# Reshaping a minibinder against a DRTGG domain

Let's begin with a glutamine. It stands on a helix of our target, a DRTGG domain-containing protein from an Acidobacteriota bacterium, and its polar amide sits right beside a patch of leucines and isoleucines.

Here is the target: MANPASSKSLTLADVRDLLEAEVLNGNDLSIKVETIGAADLLSDVLATSKPGTLLLTGLVSAQVIRTAIITDLCGVVFVRGKRPTEDIISLARESNIPVLATKLRMFEAAGRLYKAISEIQ

And here is our starting design, a three-helix minibinder of 68 residues: DDLIEFAERLYKKYGGNSEIADAISKLRDAIRYADDDDDDDDERRARDIEEALYALIDLIYEYEKRQQ

Structure prediction before any mutation:
């Protein structure tokens, strides 16, 4: 059987809906998510970063956004009700980095996305 | 993907800038100390890596901002 996994992926709009997330920055939610990373330390963020990664994180720091710019992440989701400060949102806006926030904890957020990816396949 | 591969990708792209190259070298040094299997102070080593990363990311971001 052909493997249909190569033909479809989640968009940021799908992520918003699955995670019941608020969009804090971003006006093109049709962007496709290549892979998902989850990390709370900058070193772990960087170790898992690839272009097109959507990052789930509880780390509220401008360096998360700067890393997203440098490594070409497709967006950042702050979990557990963490909200970036105005300065962090302004940085994301200047650099067109999508930012979402969800009240879900890391495990629930990652689990919903993993389940959705499995159902596409 | 480990931090060494990340540092190499950045060096390939930014290593012509001497400040960034120096910051990458400091990051590599911090990683090497963490890999020594020396148990003296794992928390200090983790802080050293994080500090080197924060500094490196700042330098690259400011460099990119000036190119625009």
């Amino acid at each position: 059987m052909a493997n249909p996994a190569s033909s479809k992926s989640l968009t940021l709009a799908d992520v918003r809906d699955l995670l019941e997330a608020e969009v804090l920055n971003g006006n093109d939610l049709s962007i496709k998510v290549e892979t998902i990373g989850a990390a709370d330390l900058l070193s772990d963020v960087l170790a898992t970063s690839k272009p097109g990664t959507l990052l789930l994180t509880g780390l509220v720091s401008a360096q998360v956004i700067r890393t997203a710019i440098i490594t070409d992440l497709c967006g950042v989701v702050f979990v557990r009700g963490k909200r970036p400060t105005e300065d962090i949102i302004s940085l994301a806006r200047e650099s067109n980095i999508p930012v979402l926030a969800t009240k879900l904890r890391m495990f629930e957020a990652a689990g919903r996305l993993y389940k959705a990816i499995s159902e596409i396949q | 993907d480990d931090l060494i591969e990340f540092a190499e990708r950045l060096y390939k792209k930014y290593g012509g800038n001497s400040e960034i190259a120096d910051a990458i070298s400091k990051l590599r040094d911090a990683i090497r100390y963490a890999d020594d299997d020396d148990d003296d102070d794992d928390e200090r080593r983790a802080r050293d890596i994080e500090e080197a990363l924060y500094a490196l990311i700042d330098l690259i971001y400011e460099y990119e901002k000036r190119q625009q």

The binder meets the site with its first and third helices. Each mutant is made from the current lead and compared with it. Every structure is computed, as is every verdict on whether binding rises, falls or holds; nothing is measured.

## 1. Y54L and I57Y

We start on helix 3. The binder's Tyr54 rests against the target's Leu42 and Gln63, our glutamine, and its backbone hydrogen-bonds to Gln63. Nearby Ile57 touches the target's Gln63, Arg66 and Ile70.

The predicted effect is negative, and no reliable bound arrangement emerges. Tyrosine may be too bulky for position 57, but we can't separate the two substitutions. We keep the starting design.

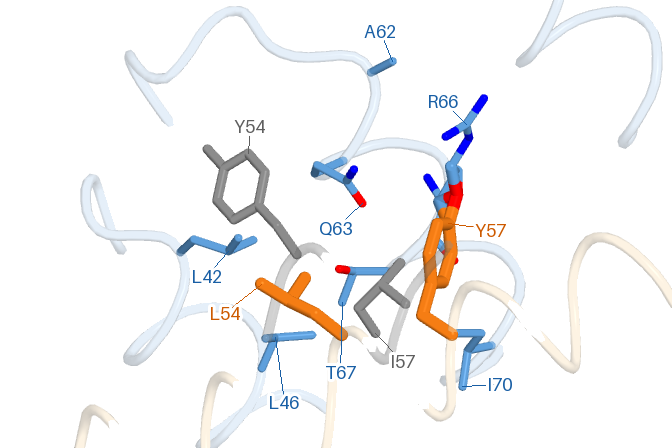
I57Y and Y54L near target Leu42, Gln63, Arg66 and Ile70, with old side chains gray, new ones orange and target residues blue. These views use one predicted model apiece and draw its polar contacts as dashes; the description keeps to bonds found in a majority of the models.

## 2. D1I

At the binder's very tip, Asp1 only grazes the target's Ala47. This mutant trades its charge for a branched hydrocarbon.

The calculation is indifferent. Isoleucine grazes Ala47 too, probably burying too little surface to matter, and the current lead stays.

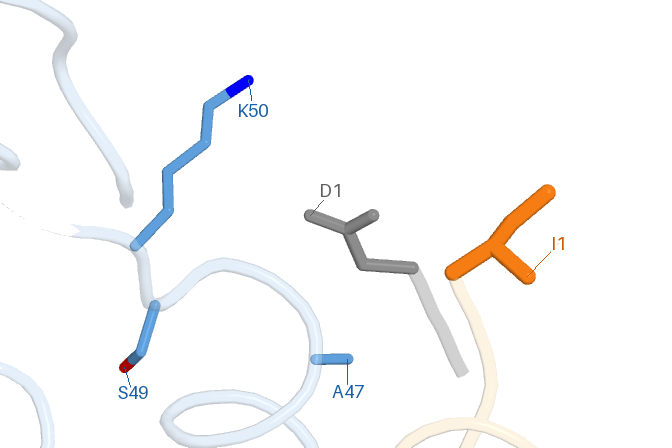
D1I with target Ala47, Ser49 and Lys50.

## 3. L3F and E50Q

Leu3, on binder helix 1, leans on the target's Ser43. Glu50, on helix 3, lies against the target's Leu42 and hydrogen-bonds to both the backbone and side chain of Ser43.

This pair is disfavored by the calculation, and its placement is uncertain. Neutral glutamine may accept those hydrogen bonds less well than a carboxylate, or phenylalanine may crowd the serine.

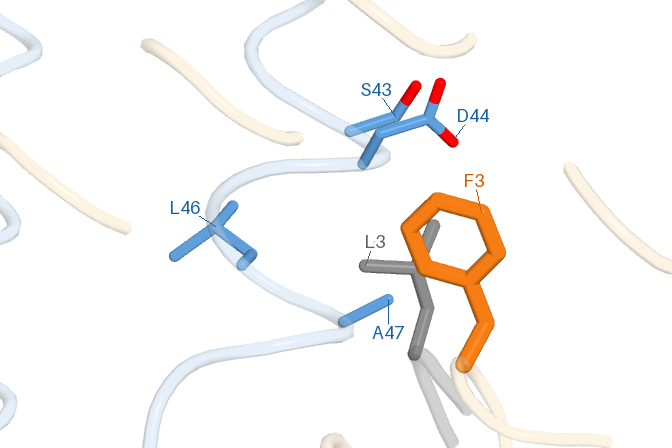
L3F beside target Ser43, Asp44, Leu46 and Ala47.

## 4. D2W and E50P

Now the binder's Asp2, which brushes target Ala47, becomes tryptophan, while Glu50, the partner of target Leu42 and Ser43, becomes proline.

The prediction is negative, with no dependable complex to inspect. Proline is the natural suspect, since it distorts helices and its side chain cannot hydrogen-bond, though tryptophan may contribute.

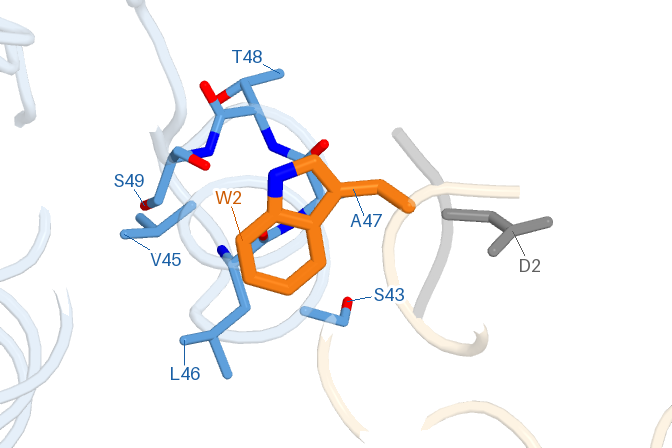
D2W, laid onto the earlier design's pose, near target Ser43, Leu46, Ala47 and Ser49.

## 5. Y54V and I57A

Suppose we shrink two binder residues together: Tyr54, which touches target Leu42 and Gln63, and Ile57, which touches target Gln63, Arg66 and Ile70.

The calculation disfavors this mutant and cannot settle on how it docks. Alanine might leave a gap where isoleucine sits, and valine is a poor helix former, but both explanations are inferences.

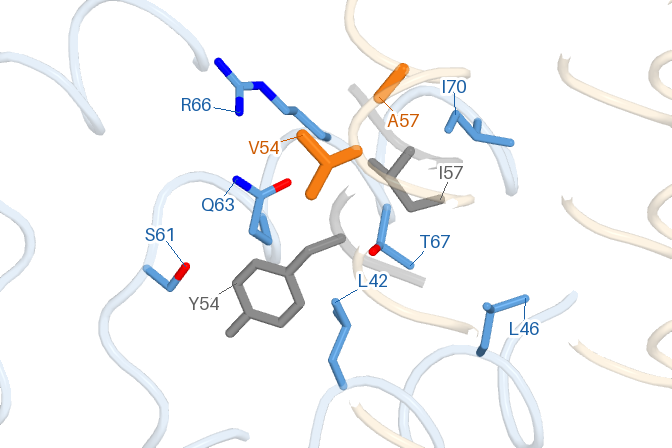
I57A and Y54V facing target Leu42, Gln63, Arg66 and Ile70.

## 6. R9Y and E50Q

Arg9, on binder helix 1, just reaches the target's Ser49. It becomes tyrosine, and Glu50, against target Leu42 and Ser43, becomes glutamine.

The effect comes out negative, without a trustworthy docked model. Every mutant replacing Glu50 has fared worse, which suggests its carboxylate matters, although each carries another substitution too.

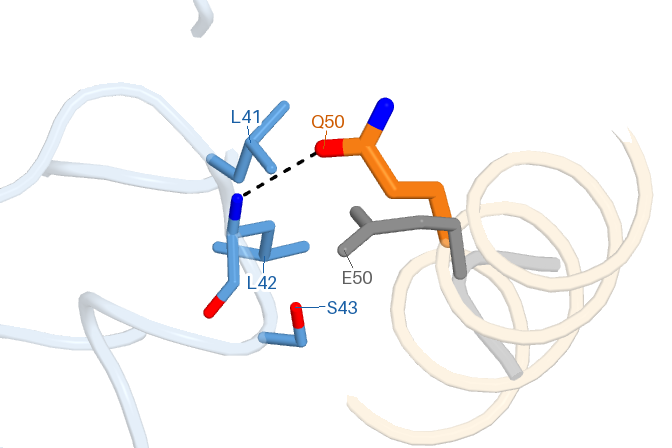
E50Q next to target Leu41, Leu42 and Ser43.

## 7. F6L and Y61Q

Here we replace two of the binder's aromatic rings. Phe6, on helix 1, covers the target's Leu46 and Thr71. Tyr61, on helix 3, lies against the target's Arg66, Ile69 and Leu91.

These substitutions are disfavored, and the modelled geometry is too doubtful to read. A flat ring can cover both arginine and aliphatic side chains, so glutamine may offer too little surface. Leu6 could also play a part.

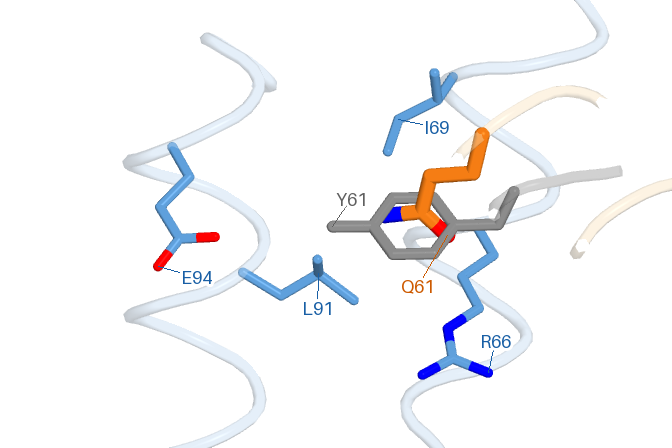
Y61Q among target Arg66, Ile69, Leu91 and Glu94.

## 8. D1V and Y61M

What about methionine for the binder's Tyr61, against target Arg66, Ile69 and Leu91? It comes with valine in place of Asp1, which skims target Ala47.

The predicted effect is negative, and no clear binding mode appears. Since isoleucine at position 1 makes little difference, suspicion falls on Y61M: a flexible hydrophobic chain may not stand in for the ring.

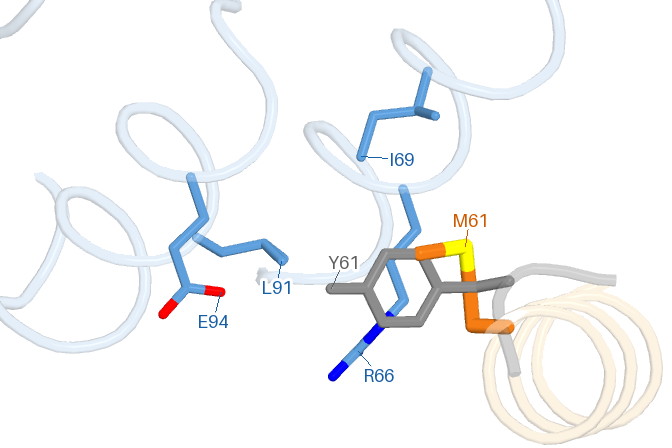
Y61M with target Arg66, Ile69, Leu91 and Glu94.

## 9. F6I and Y54W

The binder's Phe6, over target Leu46 and Thr71, becomes isoleucine. Its Tyr54, over target Leu42 and Gln63, grows to tryptophan.

We get roughly a tie, so the starting design remains the current lead. Ile6 keeps Leu46 and trades Thr71 for Ala47. Trp54 preserves tyrosine's contacts, including the backbone hydrogen bond to Gln63. Both positions seem adaptable, unless opposite effects cancel.

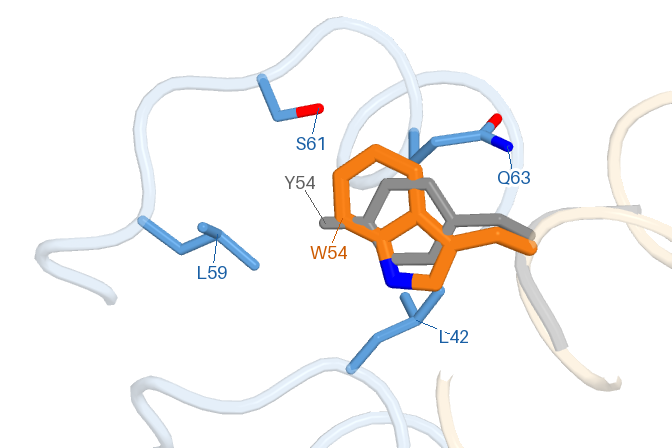
Y54W near target Leu42, Leu59, Ser61 and Gln63.

## 10. F6W and D58Q

This time Phe6, the binder's contact with target Leu46 and Thr71, becomes tryptophan. On helix 3, Asp58, which hydrogen-bonds to target Gln63, becomes glutamine.

The calculation favors this mutant, and it becomes the current lead. Trp6 rests on Leu46, giving up Thr71, while Gln58 hydrogen-bonds to the target's Arg66 instead of Gln63. The broader ring may cover the leucine better, or the longer amide may reach a better partner; we can't assign the credit.

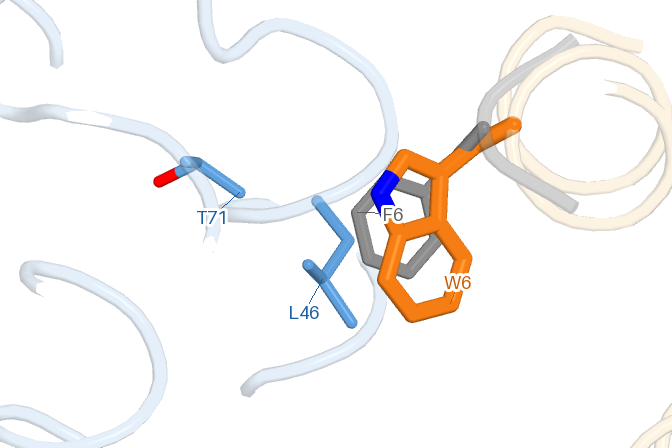
F6W beside target Leu46 and Thr71.

## 11. D1N and D2G

Back at the binder's tip, Asp1 now has no lasting contact, and Asp2 brushes target Ala47. We remove both charges.

The predicted effect is neutral, and we keep neither substitution. Gly2 still brushes Ala47, while the binder's Ile57 slips off target Gln63. These peripheral charges apparently contribute little.

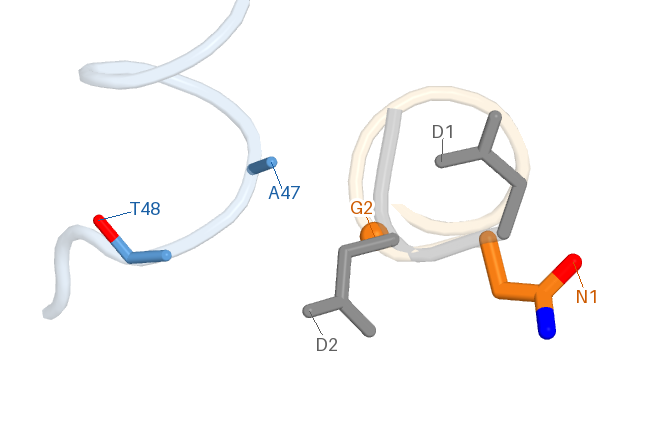
D2G and D1N near target Ala47 and Thr48.

## 12. L53A

Leu53, on binder helix 3, presses against the target's Leu42, Ser43 and Leu46. We cut it back to a methyl group.

The predicted effect is positive, so Ala53 joins the current lead. Notice that it touches only Leu42, and the binder's Gln58 loses its hydrogen bond to target Arg66. The contacts don't explain the gain. Perhaps leucine crowds the interface, or alanine steadies the helix.

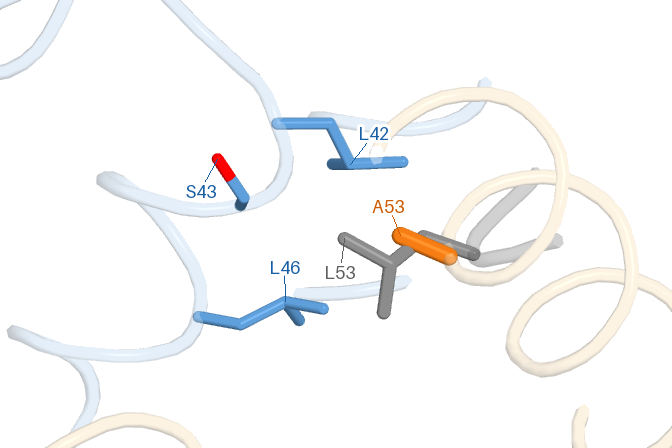
L53A facing target Leu42, Ser43 and Leu46.

## 13. R28Q and Y54S

Arg28, on binder helix 2, makes no persistent contact with the target. It becomes glutamine, while Tyr54, lying on target Leu42 and Gln63, becomes serine.

This pair is favored, and both substitutions carry forward. Ser54 retains the backbone hydrogen bond to Gln63 and also bonds to it through its hydroxyl. The binder's Ile57 picks up target Leu42 and lets go of Ile70.

A small polar group plausibly suits that glutamine, although R28Q may contribute. The ring at 54 looks dispensable, which hints that position 57 is the trouble in mutants 1 and 5.

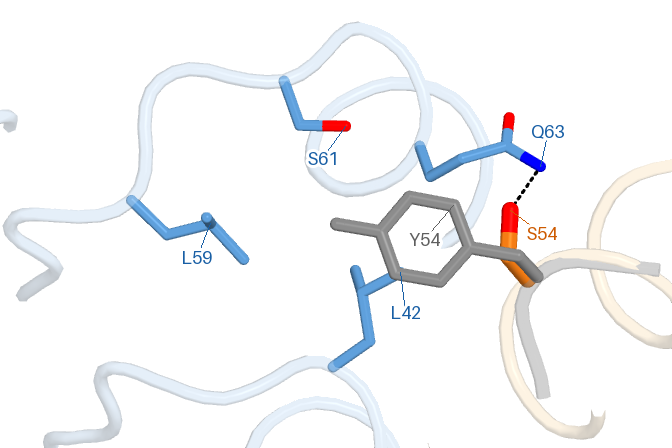
Y54S with target Leu42, Leu59, Ser61 and Gln63.

## 14. L10Q and G16E

Neither of these binder residues keeps in touch with the target. Leu10 belongs to helix 1, and Gly16 to the loop after it.

The calculation returns a positive effect, and both substitutions enter the current lead. The new residues form no steady target contacts either, yet the interface shifts. Binder Asp2 settles on target Ala47, Leu3 on target Leu46, and Ile57 on target Thr67. Meanwhile Ala53 leaves target Leu42, and Ile57 leaves target Gln63. The benefit may be indirect, through how the helices sit.

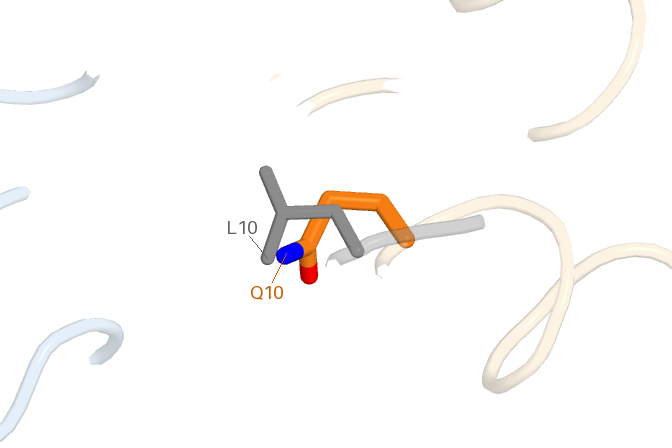
L10Q, with no target residue close enough to be drawn.

## 15. D2G and E64R

The binder's Asp2, now resting on target Ala47, becomes glycine. Glu64, late in helix 3 and without a regular target partner, becomes arginine.

The prediction is essentially unchanged, and so the current lead stands. Gly2 only skims Ala47, while Arg64 lies along the target's Ile70 and hydrogen-bonds to its backbone. A gain might offset a loss, or neither may matter much.

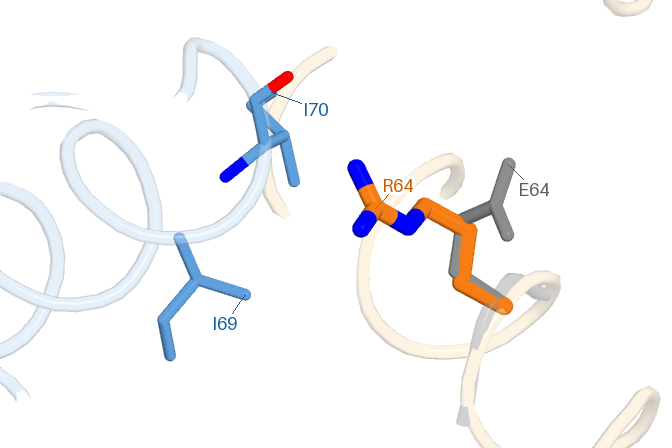
E64R beside target Ile69 and Ile70.

## 16. D2G

Now we take D2G alone, removing the binder side chain that rests on target Ala47.

It is neither favored nor disfavored, and we retain Asp2. Glycine's lighter touch on Ala47 seems to cost little. That implies Arg64 adds little in the previous mutant, perhaps because an exposed hydrogen bond competes with water.

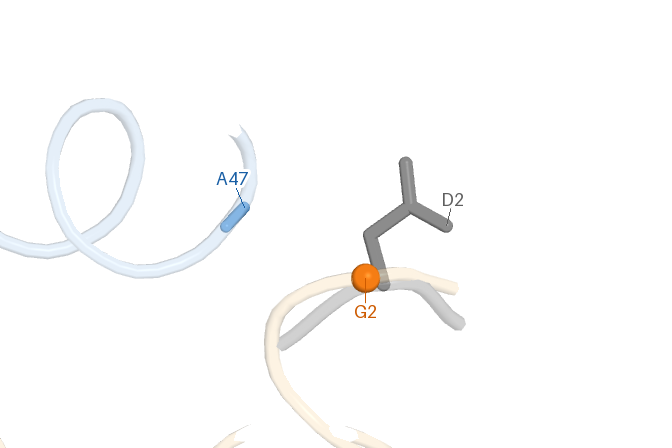
D2G next to target Ala47.

## What this target wants

Our best design is mutant 14: DDLIEWAERQYKKYGENSEIADAISKLQDAIRYADDDDDDDDERRARDIEEAASALIQLIYEYEKRQQ

It carries F6W, L10Q, G16E, R28Q, L53A, Y54S and D58Q. The calculation favors it over the start by a large margin, and its interface is modelled with confidence.

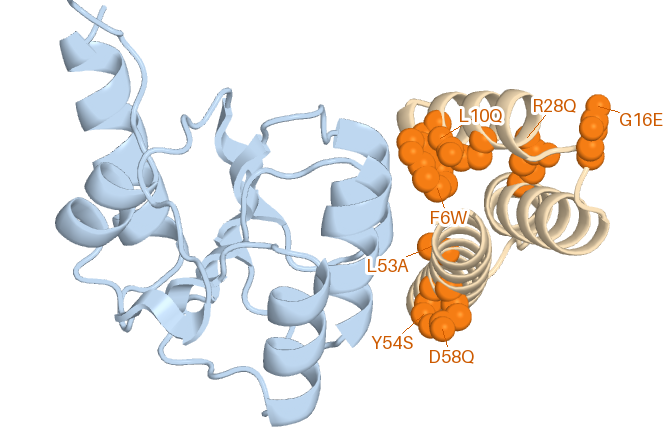
The whole final complex, with the target pale blue, the binder pale orange and side chains that differ from the start as orange spheres.

So what do the predictions favor? Binder helix 3 carries most of the interface. They favor glutamate at 50, which in the final model nestles against target Leu41 and Leu42 and hydrogen-bonds to the backbone of Leu42 and Ser43 and to the serine's hydroxyl. They favor keeping isoleucine at 57, which there spans target Leu42, Leu46, Arg66, Thr67 and Ile70, and tyrosine at 61, over target Arg66 and Ile69. The binder's Ile60, never varied, also touches Ile70.

Between these anchors, the preferred design has small residues: alanine at 53 and serine at 54, facing our glutamine, Gln63. Its Gln58 hydrogen-bonds to target Arg66 in the final model. From helix 1, Leu3 and Trp6 give target Leu46 a hydrophobic cover, while the binder's tip appears to matter little.

The predictions argue against replacing Glu50, resizing Ile57 or removing the ring at 61, though each warning comes from paired substitutions. They also disfavor leucine's bulk at 53, where the smaller side chain touches less of the target and is predicted to bind better.